# A minibinder against a deazaflavin-dependent nitroreductase family protein

The target is a deazaflavin-dependent nitroreductase family protein from the Terrabacteria group.

Target sequence: MNPTDSPIDWVAKHIKEYIETDGRKGHRRWGVTTLLLITRGRRSGLPRRTALIYGTDGERLVVVGSNGGADAHPAWYLNLLAEPSAHVQVGAEQFAVTAVEAEGEERERLWEMMAGLWADYERYRTGTSRAIPVVVLERAGPSAG

Starting binder sequence: DNFNLKEIVDFKGFPASKLVYIIQAESIKKAGADLDDKKDAAKYVYEYLSLNGANPDFTEKDYIEFADLMVKIYRQQ

In silico complex, binder last:
Amino acid sequence: MNPTDSPIDWVAKHIKEYIETDGRKGHRRWGVTTLLLITRGRRSGLPRRTALIYGTDGERLVVVGSNGGADAHPAWYLNLLAEPSAHVQVGAEQFAVTAVEAEGEERERLWEMMAGLWADYERYRTGTSRAIPVVVLERAGPSAG
Amino acid sequence: DNFNLKEIVDFKGFPASKLVYIIQAESIKKAGADLDDKKDAAKYVYEYLSLNGANPDFTEKDYIEFADLMVKIYRQQ
């Protein structure tokens, strides 16, 4: 889905540049790596594109539902709860993924990894009442999307 | 730099006062944002929220107002 419905030119430009330059503009921001995540909107059924920080765990991608410290879960997380099949662009690579929420010891390990990449995650955890989800994005076969 | 906020001030569900505390002046400086330029400050807020996977349904005016609130809180310290 093209984000042409954004009325804000500099928001639209950010995403457009990531896509058009195969991530050369946008993949690394503020010293961390980001991906574009495309989920199915749970209410609209339409594709929703979101940029966010990711980490890696072997071949798996890891994202955190911090929502900038807000008490509500981010929309992309709620979309993935409704439909765990999604797509990502990571730099120049685009592929289908399946989302799985990390639990238990795996969640703790991945949280520590992500907080090492972006210390603000730990500060959000102490300031929000909800459990902040850690989501693993696993590559799916070519027909998953 | 050591902020101790006693009151939560939020903007449309986002904790502006906590974000000022969390971001710290050093992070704002790293972003290279001109905090006296309202549009540049708004772009900074968008970038920060976007990195954290927060893509609120904000208008440009909303980003400007949010940024203005954060800058005000930052400068009152």

All structures here are predicted, and every binding outcome is computed from their interfaces rather than measured.

## The binder's second strand

The first mutant introduces P15V into the starting design, which serves as the template until a better design replaces it. Binder P15, in the second strand, rests against G69 in a target loop. Carrying P15V, the predicted complex appears far less stable than that of the template. The mutant has no reliable position on the target, so its contacts cannot be read. Proline restricts the backbone as valine cannot, and may hold the strand in a shape that suits this loop.

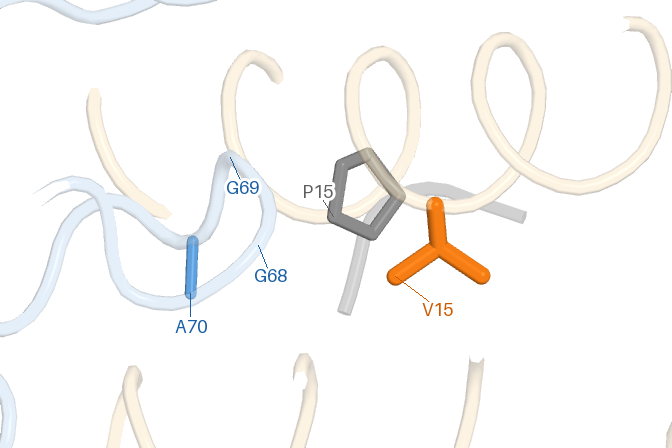
P15V, laid onto the template's pose near target G68, G69 and A70, with the old side chain gray, the new one orange and target residues blue. Each close-up shows one of several predicted models, with close polar atoms joined by dashes; the text counts only contacts that most of the models share.

## The face of helix 2

A42L enlarges an alanine in the binder's helix 2 that lies against target W10. The predicted verdict is a severely impaired binder. No dependable pose emerges, but a plausible reading is that leucine needs more room than the tryptophan ring leaves it.

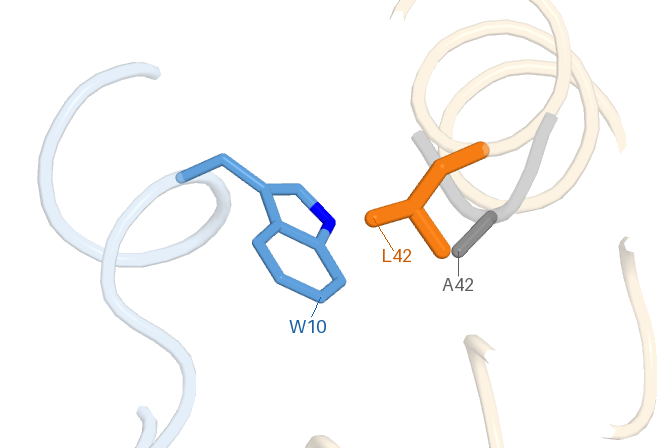
A42L beside target W10.

L51Q alters the far end of the same helix, where binder L51 nestles against target W30, I53 and W118 and forms a main-chain hydrogen bond with I53. With this mutation, binding would probably be badly compromised. The placement of the mutant is uncertain. Glutamine has the same backbone groups as leucine, so the likely fault is its polar amide, which would shed water to enter a largely hydrophobic site.

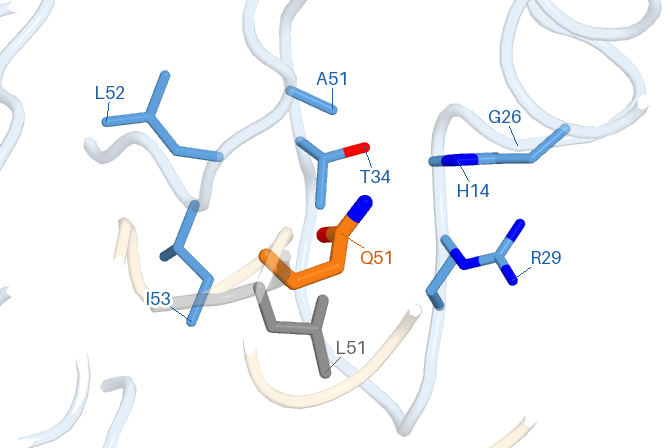
L51Q, laid onto the template's pose among target H14, G26, R29, T34, A51, L52 and I53.

Y48V replaces a helix 2 tyrosine that contacts target W30, W118 and Y124 and hydrogen-bonds to D120 and Y124. The mutation likely disfavors complex formation, and strongly. No well-defined complex is predicted. Valine has neither the reach of the aromatic ring nor its hydroxyl, so it presumably gives up packing and hydrogen bonding together.

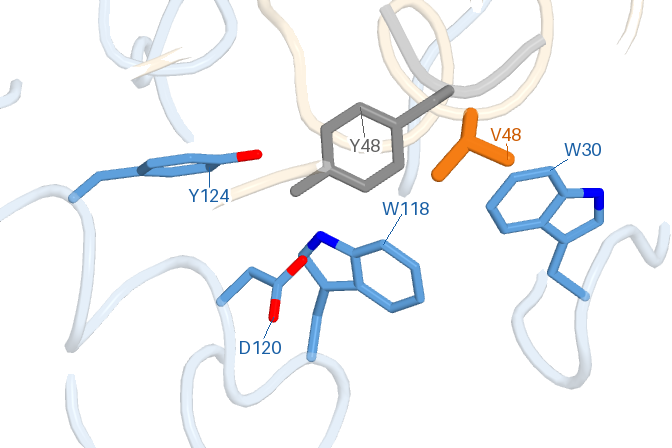
Y48V, laid onto the template's pose with target W30, W118, D120 and Y124.

S50M lengthens a helix 2 serine that only grazes target H14, A51 and L52. Against the template, it is predicted to make a poorer binder. Methionine does pack against target H14 and A51, but binder Y46 loses its packing and hydrogen bond with H14, and binder I22 no longer packs against target R123. The long side chain seems to win its contacts at a neighbor's expense.

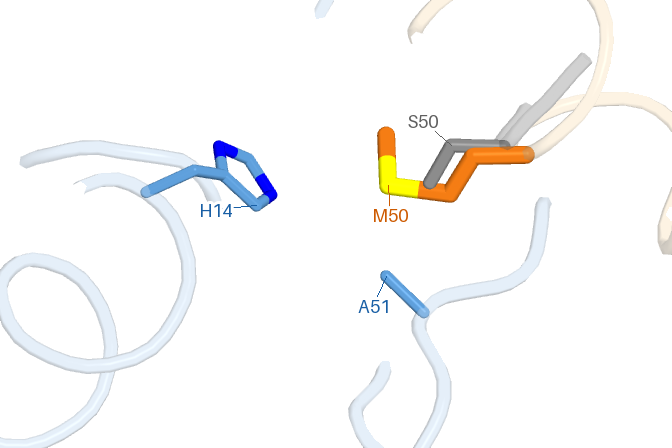
S50M with target H14 and A51.

A42G removes the methyl group with which binder A42 meets target W10. This mutant is expected to bind less tightly than the template, which is still the starting design. Glycine only brushes W10, and farther along the helix binder L51 loses contact with target W118. In this pose the methyl may help seat the helix, and glycine is also the weaker helix former.

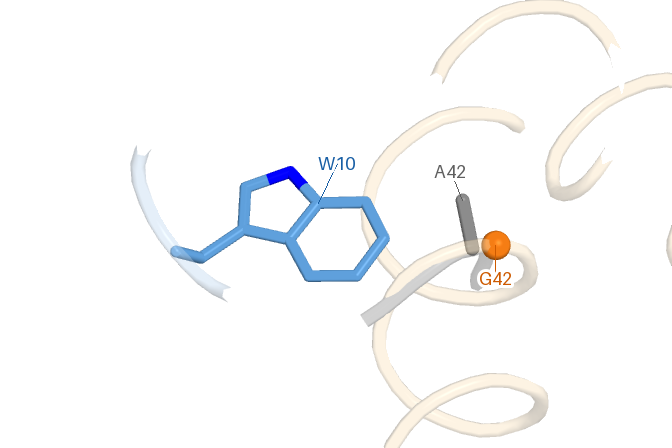
A42G beside target W10.

E47Y exchanges an acidic residue of helix 2 for an aromatic one. Binder E47 lies against target R29 and W30, forming a salt bridge with the arginine and a hydrogen bond with the tryptophan. With E47Y, the modelled complex appears more stable, and the mutant becomes the template.

The tyrosine packs against target H14 and R29, and contacts shift elsewhere. Binder P15 leaves target G69 for A72 and a main-chain hydrogen bond with D71. Binder S17 bonds to the backbone of target G127, while binder I22 stops packing against target D120 and R123. A broad ring may suit the flat histidine and arginine groups better than a carboxylate, which is costly to strip of water, although the gain could also come from the wider rearrangement.

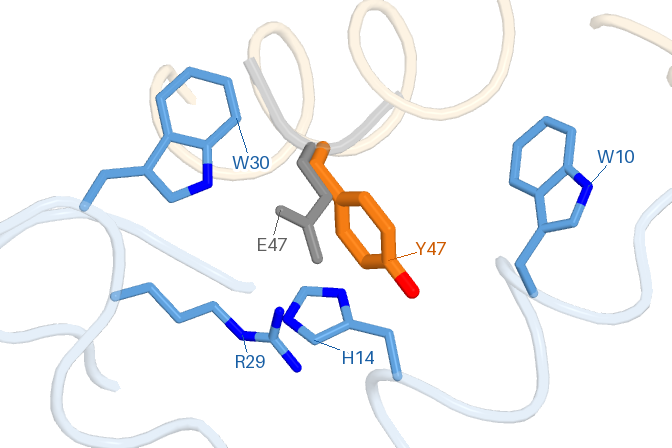
E47Y with target W10, H14, R29 and W30.

## The loop after helix 2

G53Y, made on the template that now carries Y47, puts a large ring on a loop glycine whose backbone hydrogen-bonds to target W76. The computed verdict is a greatly weakened binder. The tyrosine contacts target T50 and W76, and binder V20 reaches target Y124. However, the adjacent binder N52 loses its backbone hydrogen bond to target S66, along with its packing and hydrogen bond with Y124. Glycine probably allows a turn or a close approach that keeps N52 in place.

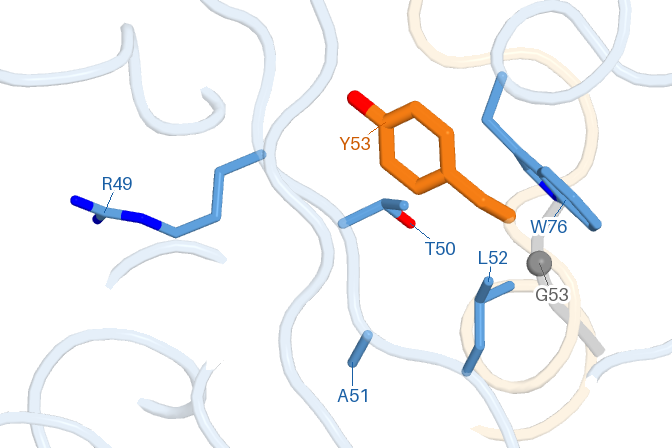
G53Y with target R49, T50, A51, L52 and W76.

## Along helix 1

I28M changes a helix 1 isoleucine in only marginal contact with target W30. If this mutation were adopted, binding would be expected to suffer greatly. Methionine finds no lasting partner on the target. Binder P15 and L19 lose their packing with target A72 and T126, respectively, and binder N52 loses its hydrogen bond to target W118. The contacts at position 28 do not explain so large an effect; the isoleucine may instead support the binder's own fold.

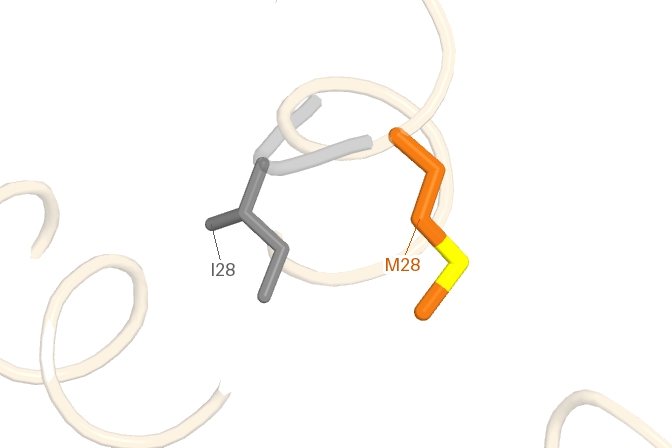
I28M, with the template laid onto the mutant's pose and no target residue close enough to be drawn.

E26Q neutralizes a helix 1 glutamate that forms a salt bridge with target R123. It likely leaves complex formation about unaffected, and the template keeps E26. Glutamine hydrogen-bonds to the same arginine, and binder K6 gains a hydrogen bond to the backbone of target T126. A neutral polar partner apparently serves R123 about as well as a charged one.

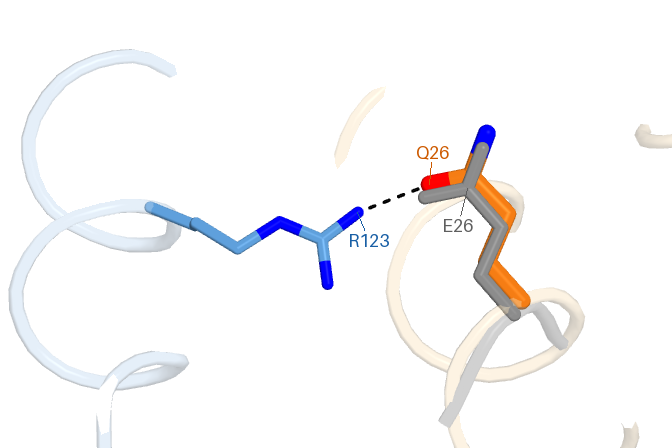
E26Q with target R123.

## Helix 2 beside target W10 and H14

K43E reverses the charge of a helix 2 lysine that lies against target W10. Compared with the template, the mutant is predicted to be a much poorer binder. Glutamate keeps contact with W10 and adds a salt bridge to target K13. Across the interface, though, binder P15 lets go of target D71 and A72, and binder S17 of target G127, undoing contacts that arrive with E47Y. The new ion pair may draw the binder into a position that fits less well overall.

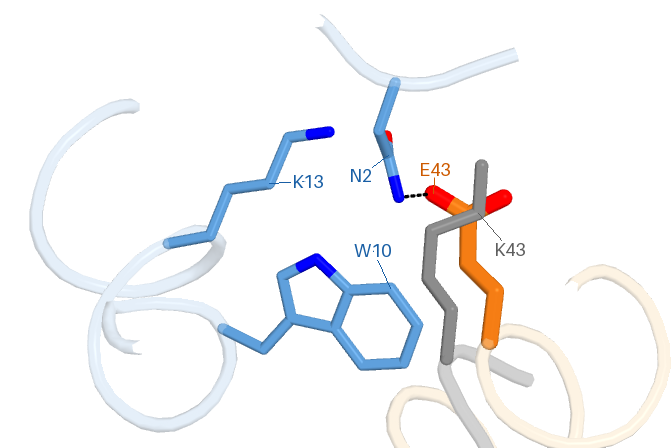
K43E with target N2, W10 and K13.

A42G is now made on the template containing Y47, in which binder A42 only skims target W10. By prediction this mutant should bind more tightly, and it becomes the template, carrying both G42 and Y47. Glycine likewise makes little contact with W10, and binder Y48 loses its packing against target Y124, so the contacts do not account for the gain. The same mutation is unfavorable in the starting design, where the alanine packs against W10. Once that packing has loosened, the methyl may be dispensable, and its removal may let the helix settle differently.

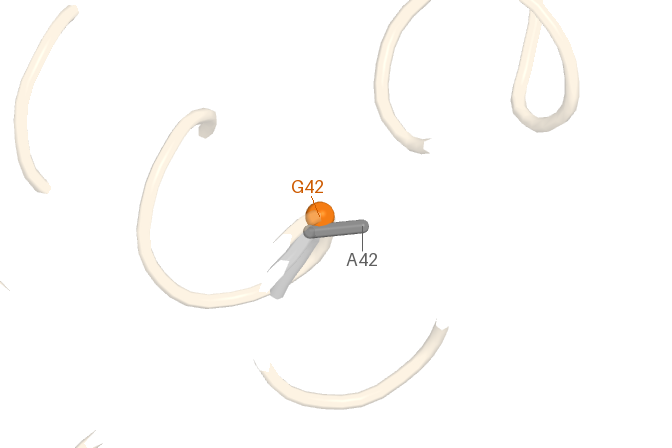
A42G, with no target residue close enough to be drawn.

S50T adds a methyl group to binder S50, which still sits at the fringe of target H14, A51 and L52. Carrying S50T, the predicted complex appears more stable, and the mutation joins A42G and E47Y in the template.

Threonine packs against target H14. Binder Y46 gains packing with target A12 and hydrogen bonds to the backbone of A12 and K13, while binder N52 gives up backbone hydrogen bonds with target S66 and N67 and its packing with Y124. The contrast with methionine suggests a small space, which threonine can fill without displacing Y46, although the two mutations are made on different templates.

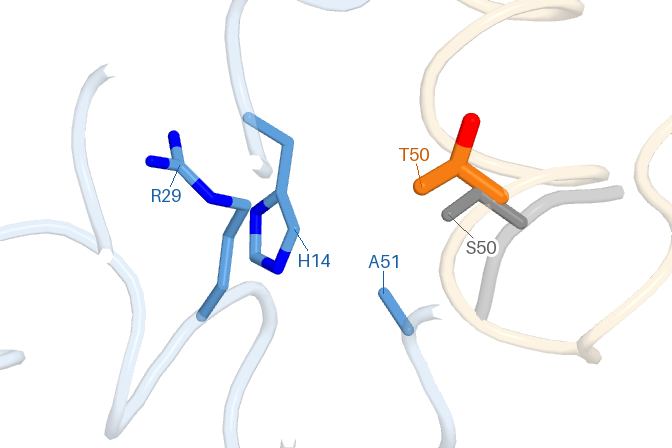
S50T with target H14, R29 and A51.

## Aromatic residues facing the target's loops

Y47E restores the original glutamate in place of binder Y47, which now contacts target H14, R29 and W30. The predicted verdict is a heavily impaired binder, and Y47 stays. The mutant cannot be placed on the target with any certainty. Since glutamate supports a defined complex in the starting design, the binder's G42 and T50, taken together, appear to depend on the aromatic ring.

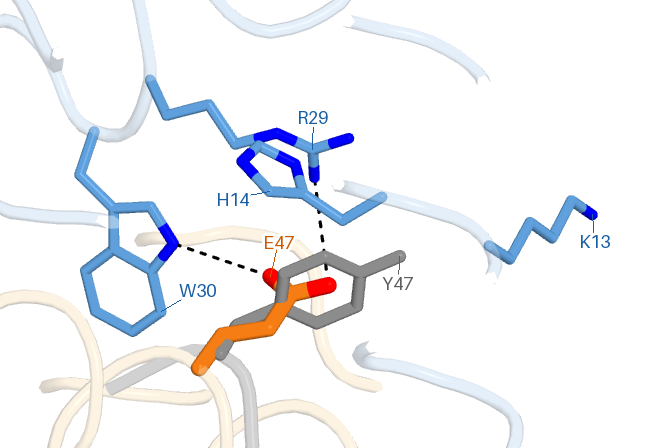
Y47E with target K13, H14, R29 and W30.

F14Y adds a hydroxyl to a phenylalanine in the binder's second strand that rests on target G68 and A70. With this mutation, predicted binding would be essentially unchanged, so the template retains F14. Tyrosine hydrogen-bonds to the backbone of target N67 and G68 and packs against N67 and A70, while binder Y46 loses its packing with target H14. The new bonds may do little more than replace bonds to water, or the loss at H14 may offset them.

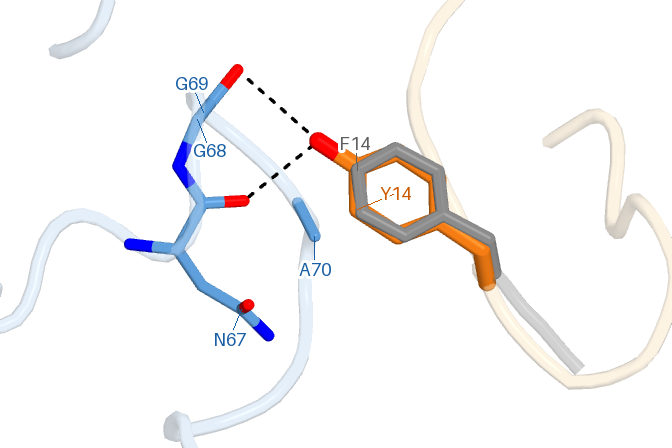
F14Y with target N67, G68, G69 and A70.

Y44V shortens a helix 2 tyrosine that leans on target W30. The mutation likely disfavors complex formation by a wide margin, and it is not kept. The prediction offers no trustworthy arrangement of the two proteins. Valine probably cannot cover W30 as the ring does, and its branching close to the backbone is also ill suited to a helix.

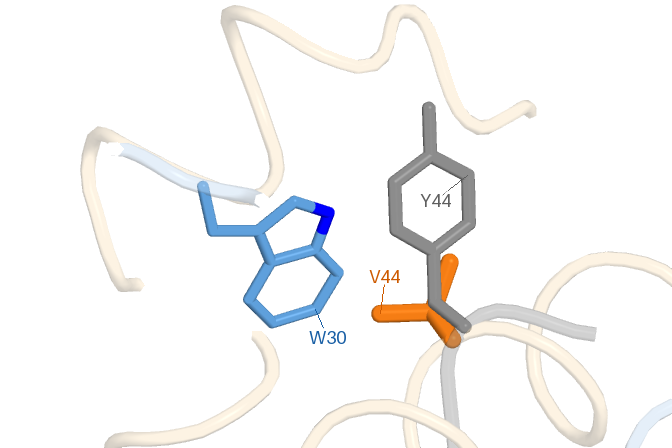
Y44V beside target W30.

## The interface as a whole

The best design combines A42G, E47Y and S50T, and is predicted to bind far better than the starting design, with a confidently modelled interface.

Final binder sequence: DNFNLKEIVDFKGFPASKLVYIIQAESIKKAGADLDDKKDAGKYVYYYLTLNGANPDFTEKDYIEFADLMVKIYRQQ

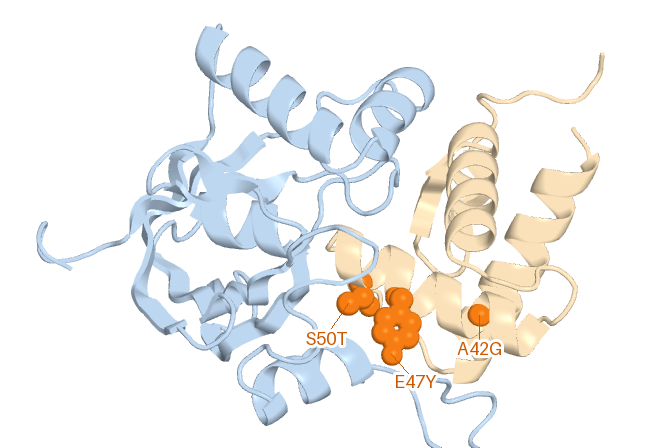
The whole final complex, with the target pale blue, the binder pale orange and the changes A42G, E47Y and S50T as orange spheres.

The predictions favor a binder whose helix 2 presents aromatic and hydrophobic side chains to the target's tryptophan-rich surface. Binder Y44 covers target W30, binder Y47 spans target H14, R29 and W30, and binder Y48 combines packing on target W30 and W118 with hydrogen bonds to D120 and Y124. Binder L51 supplies a nonpolar side chain beside target I53. Binder Y46 and N52 are also closely engaged, although neither is tested by mutation.

Around these residues, the favored side chains are small: threonine at binder position 50, glycine at 53 and, once Y47 is present, glycine at 42. The predictions also favor keeping binder P15, I28 and K43, while position 26 accepts glutamate or glutamine and position 14 phenylalanine or tyrosine.

They disfavor shrinking the tested tyrosines of helix 2, placing a polar amide at binder position 51, reversing the charge at 43 and adding bulky side chains at 42, 50 or 53. A new local contact is not enough by itself, since S50M, G53Y and K43E each gain contact at the mutated site, lose it elsewhere and are predicted to bind less well.